Engineer: The target is a DUF2922 domain-containing protein from Bacillota: MITTKTTTLQLEFVDPAGTAVTYALKDPKDGLDRAAVEAAAKNIIDNKVFATKDGDLASLKESRIVTRQVESIDA

The starting design is an 82-residue minibinder: SVFVNIKDFEPYLEEKDGKYYLVVVLKDGTILLEVEAKEISTVAEVKIDDKNYYIVLKPDGTVFLLNSDGEILDKEKIKDFQ

Modelled complex:
């Protein structure tokens, strides 16, 4: 039996027009806590890392850890 | 060192068929990525030693390097156009 597990950090920001944009970062470190995520998101906003057609991202709407697990079943 | 920064990738902009591309090249000449630069931020995923990094190009030529935790590892401005 083989188990494959992948983890994605999703950062959902809002631009000045109110449009939500989500960026997915694969395989974040284990134990990444809320404070670290909020600090990273704040730095992304403060440094204007991501821009949309309507301007730089203004705020973090939500952050998510998404885990996908696949179990291979052999005979 | 465990530290990765943008100048280790020698990023530059290339014009091709009226479009601009962010090109990232290793020192041995290997092209790691080639992505179209746009009026919005362009994000390219790069994998080094089984770790994912994200190169973000802004329309003004500013480039950021992020790790998988969302941390900004480096920032550079590309001034060379080909």
């Amino acid at each position: 039996m083989i188990t494959t597990k992948t983890t994605t950090l999703q950062l959902e920001f809002v631009d000045p027009a109110g449009t939500a944009v989500t960026y997915a970062l694969k395989d974040p470190k284990d134990g990444l806590d809320r404070a670290a995520v909020e600090a990273a998101a704040k730095n992304i906003i403060d440094n204007k890392v991501f821009a949309t057609k309507d301007g730089d991202l203004a705020s973090l709407k939500e952050s998510r850890i998404v885990t996908r697990q696949v179990e291979s079943i052999d005979a | 060192s465990v530290f990765v920064n943008i100048k280790d990738f020698e990023p530059y902009l290339e014009e091709k068929d009226g479009k601009y591309y962010l090109v990232v090249v290793l020192k041995d000449g290997t092209i790691l990525l080639e992505v179209e630069a746009k009026e919005i931020s362009t994000v390219a995923e790069v994998k080094i030693d089984d770790k994912n990094y994200y190169i973000v190009l802004k329309p003004d030529g500013t480039v950021f390097l992020l790790n998988s935790d969302g941390e900004i590892l480096d920032k550079e401005k590309i001034k060379d156009f080909q």

Where do they meet?

Analyst: The binder's strands cover a hydrophobic patch formed by target Y23, L25, I44, V49 and F50, bordered by charged target residues including K26, D27 and D56. Every structure and binding effect here is a computed prediction, not a measurement.

Engineer: Each round builds on the best so far, the working design. Weaker or stronger: the binder with K58H+F64H+S68E+D69Y?

Analyst: Far weaker, as predicted, with no reliable placement on the target. Binder K58 originally forms a salt bridge with target D56, F64 rests on target N47 and V49, and D69 hydrogen-bonds to the target K29 backbone. Disturbing any of these could matter.

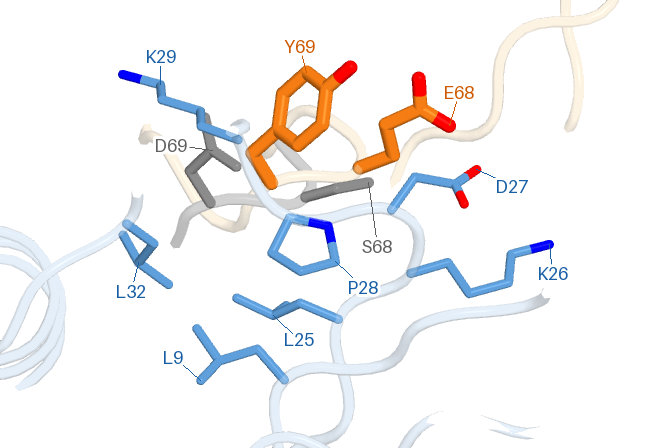
D69Y+S68E near target K29 and L32, with old side chains gray, new ones orange and target residues blue. Here and below, any dashes link polar atoms that lie close in one sampled model; the text follows the consensus of the predictions, so the two can differ.

Engineer: Does I40K+S41T make this a better binder?

Analyst: No, predicted binding is about the same. K40 gives up packing against target T52 and K53, and T41 loses the hydrogen bonds to target A51. Binder L66 gains contact with target V49 and F50, which may compensate. The starting design stays.

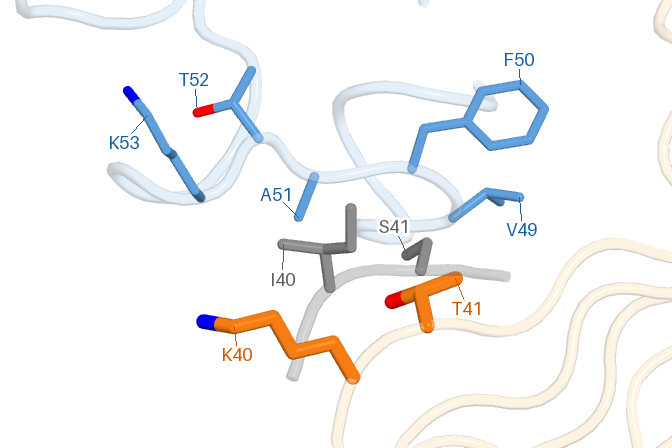
I40K+S41T beside target V49 through K53.

Engineer: Give me a call on F64Y+N67D: keep, cut, or indifferent?

Analyst: Indifferent; modelled binding is flat, so neither is adopted. Tyrosine adds a hydrogen bond to the target N47 backbone, but binder S41 loses its backbone pairing with target A51. Binder position 67 only grazes target L25 either way.

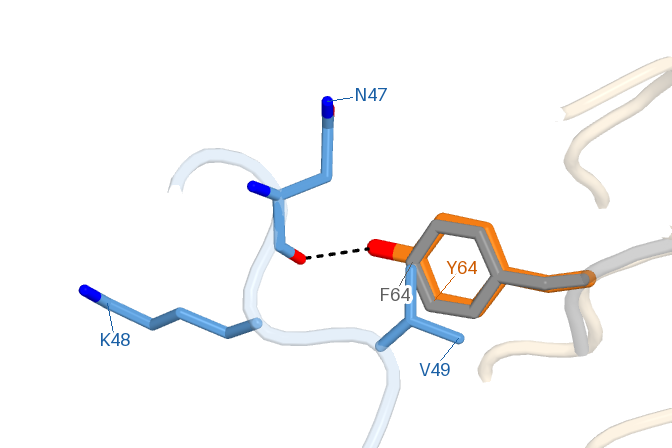
F64Y with target N47, K48 and V49.

Engineer: Does V35K+E39P+I40A+F64Y tend to improve or spoil binding?

Analyst: It improves predicted binding, and all four mutations enter the working design. Y64 again bonds to the target N47 backbone, A40 retains contact with target T52, and binder L66 gains target V49 and F50. K35 has no stable contact, and P39 only brushes target T52 and K53. Since F64Y also appears in a flat round, it cannot take sole credit.

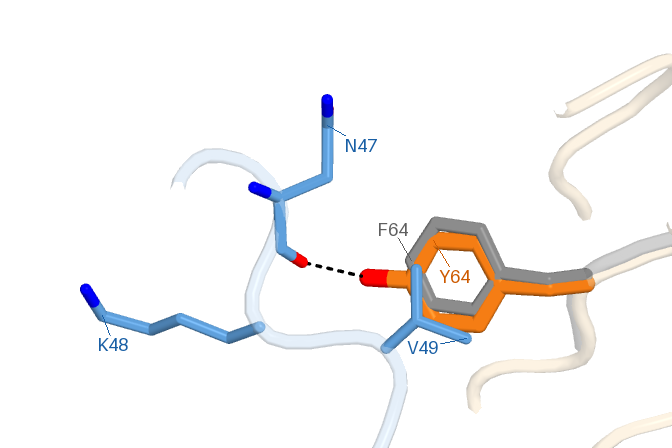
F64Y beside target N47 through V49.

Engineer: Does A40N+L66R+N67Y+I72Y weaken or strengthen the grip?

Analyst: It greatly weakens the predicted grip, leaving no trustworthy bound arrangement. In the working design, L66 lies against target I44, V49 and F50, and I72 against target N43, N47 and V49. Burying a charge and a bulky ring there is plausibly costly, though no mutation is isolated.

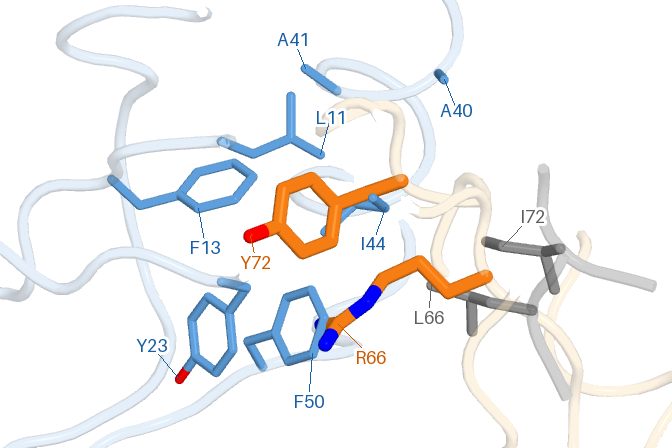
L66R+I72Y overlaid on the working design's pose, near target Y23, I44 and F50.

Engineer: If E45D+L66F were adopted, would it be worth keeping?

Analyst: No, computed binding declines sharply. The shorter D45 loses the salt bridge to target K26. F66 reaches target L25 and keeps F50, but leaves I44 and V49. Preserving charge and hydrophobicity is apparently insufficient when reach and shape change.

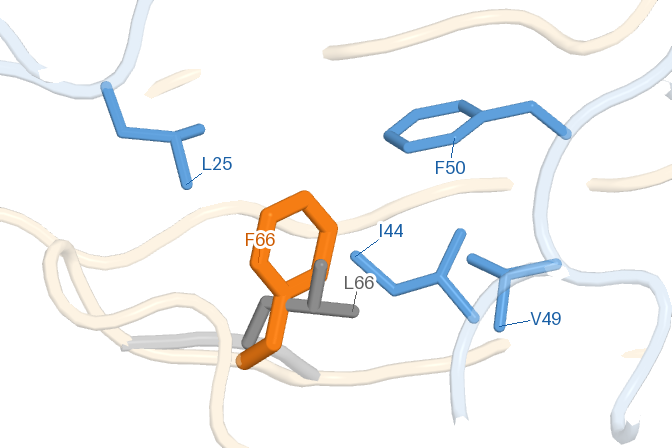
L66F among target L25, I44, V49 and F50.

Engineer: Weaker or stronger with I6L+K58R+P59K?

Analyst: Stronger in the prediction, so all three carry forward. Like lysine, R58 bonds to the target K48 backbone and pairs with target D56. Binder positions 6 and 59 make no lasting contact, while binder S68 shifts its hydrogen bond from the backbone of target K26 to that of D27. These contacts don't clearly explain the gain.

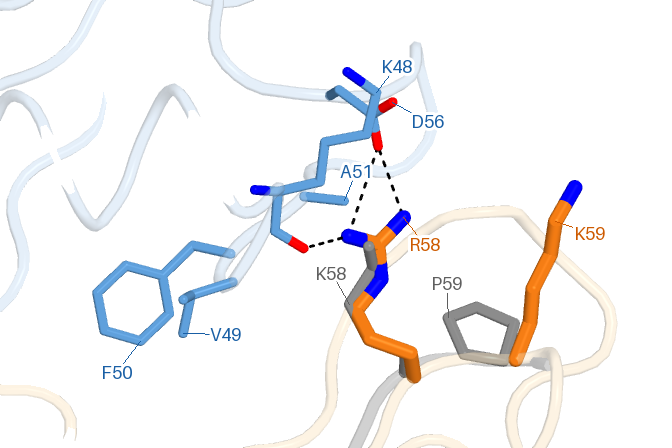
K58R+P59K with target K48, V49 and D56.

Engineer: Does V43F+Y64L+I72F make it a better binder?

Analyst: No, a much worse one is predicted. F43 touches more of the target, adding Y23 and L25, but L64 loses the hydrogen bond to target N47, and F72 has no steady contact where isoleucine meets target N43, N47 and V49. Binder S41 also loses its backbone pairing with target A51. The larger rings may unseat the sheet.

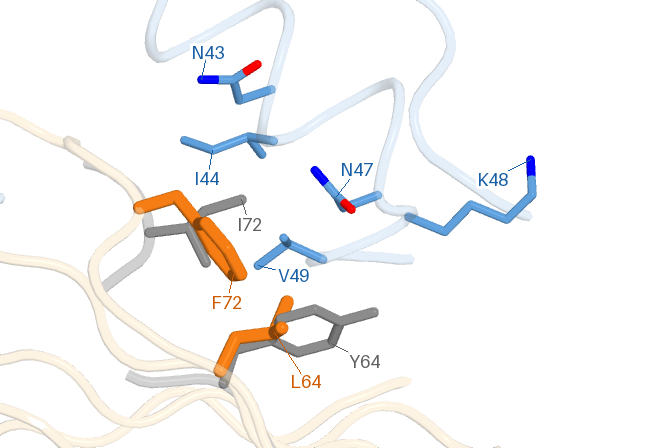
Y64L+I72F near target N43, N47 and V49.

Engineer: Keep, cut, or indifferent on S41T+R58E?

Analyst: Cut; modelled binding worsens greatly. T41 preserves serine's contacts with target F50 and A51, whereas E58 loses the bond to target K48 and puts a negative charge beside target D56. Repulsion replacing a salt bridge is the likely cause, especially as S41T appears earlier in a flat round.

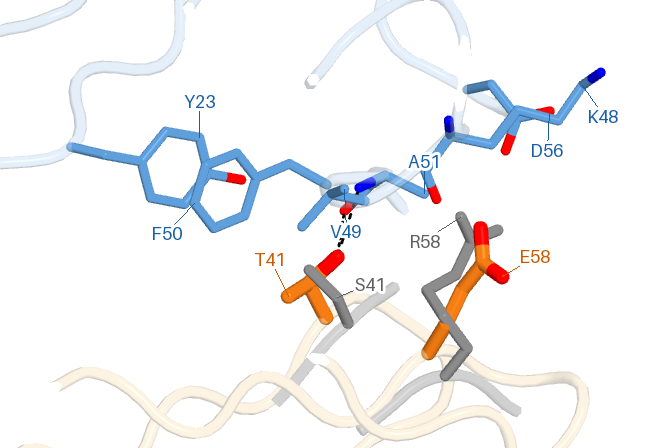
S41T+R58E with target K48, F50, A51 and D56.

Engineer: Tell me whether K47R+I48Y improves or spoils binding.

Analyst: It improves computed binding, and both mutations join the working design. R47 forms a salt bridge with target D27, where lysine has no steady partner. Arginine's reach and broad charged group may explain that. Binder Y48 makes no consistent contact, though an indirect contribution remains possible.

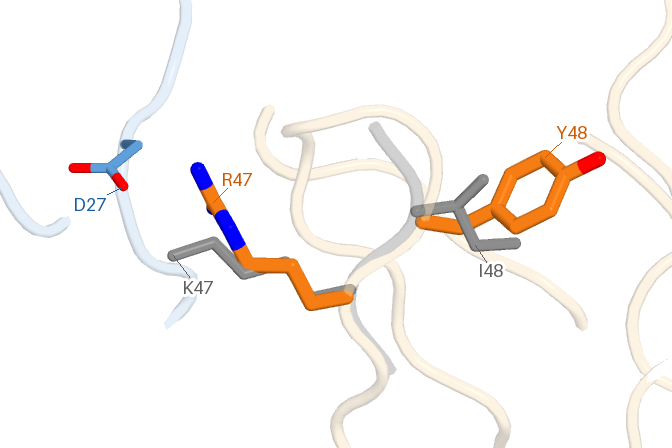
K47R+I48Y with target D27.

Engineer: Does R58L+L66V weaken or strengthen the hold?

Analyst: It weakens the predicted hold severely. L58 can form neither the salt bridge to target D56 nor the hydrogen bond to target K48. The shorter V66 only skims target V49, losing I44 and F50. Both a polar anchor and central packing disappear, so either could be responsible.

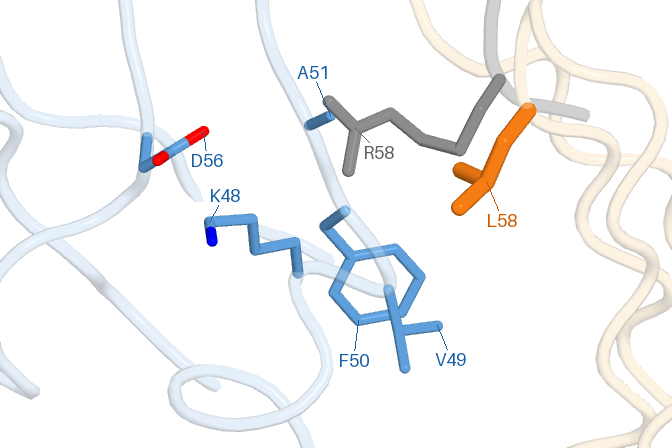
R58L near target K48, V49 and D56.

Engineer: Would N52E+Y54F+Y64F be worth keeping?

Analyst: No, expected binding declines. Both rings still pack, but without hydroxyls F54 and F64 lose their bonds to the backbones of target K26 and N47, respectively. E52 touches target K26 and D27 without asparagine's hydrogen bonds. Together, these polar links seem to add something beyond packing.

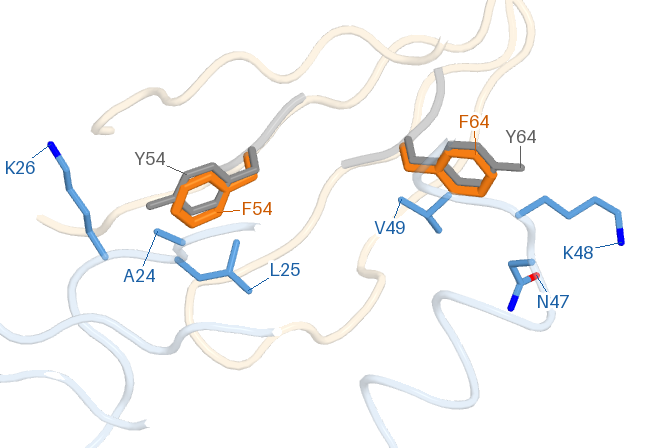
Y54F+Y64F with target L25, K26, N47 and V49.

Engineer: Weaker or stronger: the binder with E45L+N52D+D69H?

Analyst: Much weaker, by prediction. L45 loses the salt bridge to target K26. D52 sets a like charge near target D27, whose bridge to binder R47 also disappears. H69 still rests on target K29 and L32 but loses its hydrogen bond. The polar network along this edge largely comes apart.

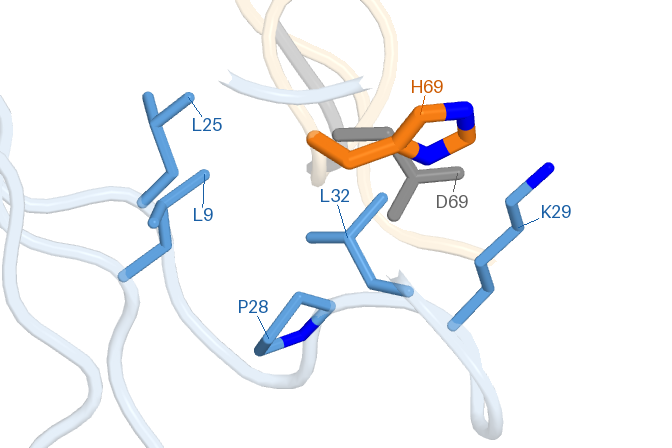
D69H near target P28, K29 and L32.

Engineer: Does Y54Q+Y64N make a better binder?

Analyst: No, a far worse one in the prediction, with no dependable docking. The tyrosines cover target L25 and V49 while bonding to the target backbone. Amides can also hydrogen-bond but lack that reach and broad surface. The milder loss in the round with phenylalanine at both positions suggests the rings matter.

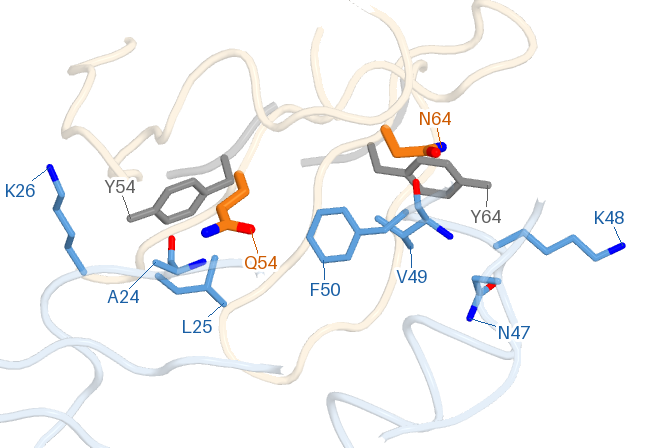
Y54Q+Y64N overlaid on the working design's pose, near target L25, K26, N47 and V49.

Engineer: What's your call on R58F+I72L?

Analyst: Cut; predicted binding falls steeply, and the binder's placement is uncertain. Phenylalanine cannot reproduce arginine's polar links to target K48 and D56. Leucine's different branching might also fit poorly against target N43, N47 and V49, but the effects cannot be separated.

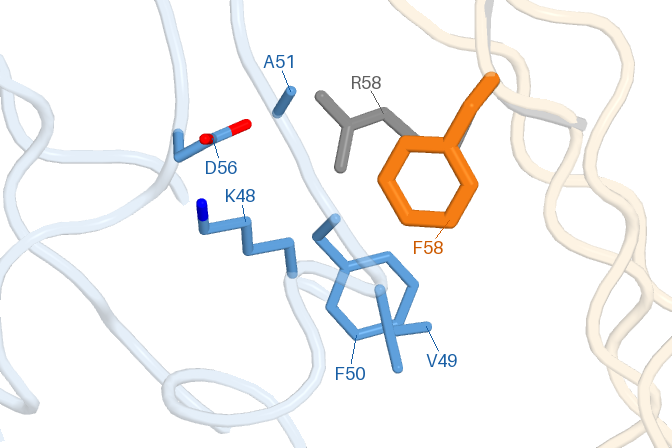
R58F overlaid on the working design's pose, near target K48 and D56.

Engineer: Does S41I+I72T tend to improve or spoil binding?

Analyst: It tends to spoil it, as modelled. I41 lies against target Y23, F50 and A51 but loses both hydrogen bonds to A51. The smaller, polar T72 hardly reaches target I44 and V49, and binder V43 loses its packing against target Y23 and F50. Isoleucine's added surface apparently doesn't repay those losses.

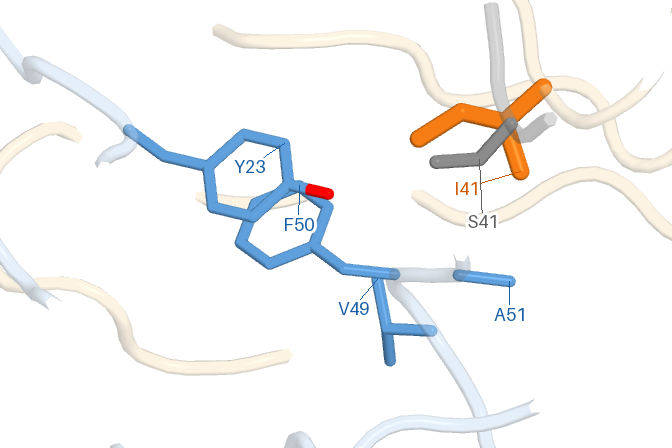
S41I with target Y23, F50 and A51.

Engineer: Which design comes out best overall?

Analyst: The one carrying I6L+V35K+E39P+I40A+K47R+I48Y+K58R+P59K+F64Y. It is predicted to bind far better than the start, with a confidently modelled interface: SVFVNLKDFEPYLEEKDGKYYLVVVLKDGTILLEKEAKPASTVAEVRYDDKNYYIVLRKDGTVYLLNSDGEILDKEKIKDFQ

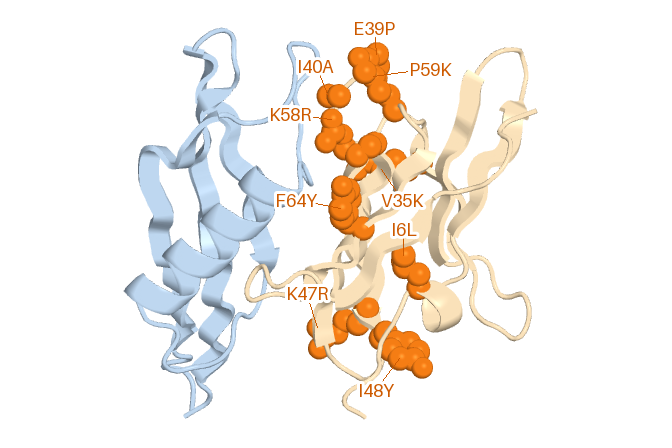
The final complex, with the target pale blue, the binder pale orange and side chains that differ from the start as orange spheres.

Engineer: What does this target want from a binder?

Analyst: Because the mutations come in groups, individual preferences are inferences. The predictions favor a closely fitted aliphatic center: binder V43, V56, L66 and I72 over target Y23, I44, V49 and F50. Beside it, they favor tyrosines at binder 54 and 64, each combining ring packing with a hydrogen bond to the target backbone, and a small hydroxyl side chain at binder 41 next to target A51.

Around the rim, they favor long, complementary charges: binder R58 with target D56, E45 with target K26, and R47 with target D27. Binder N52 offers target D27 a neutral hydrogen-bonding partner, and binder D69 bonds to the target K29 backbone. They disfavor acids facing target D27 or D56, losing the positive charge at binder 58, removing the rings at binder 54 and 64, and making the hydrophobic center bulkier, smaller or charged.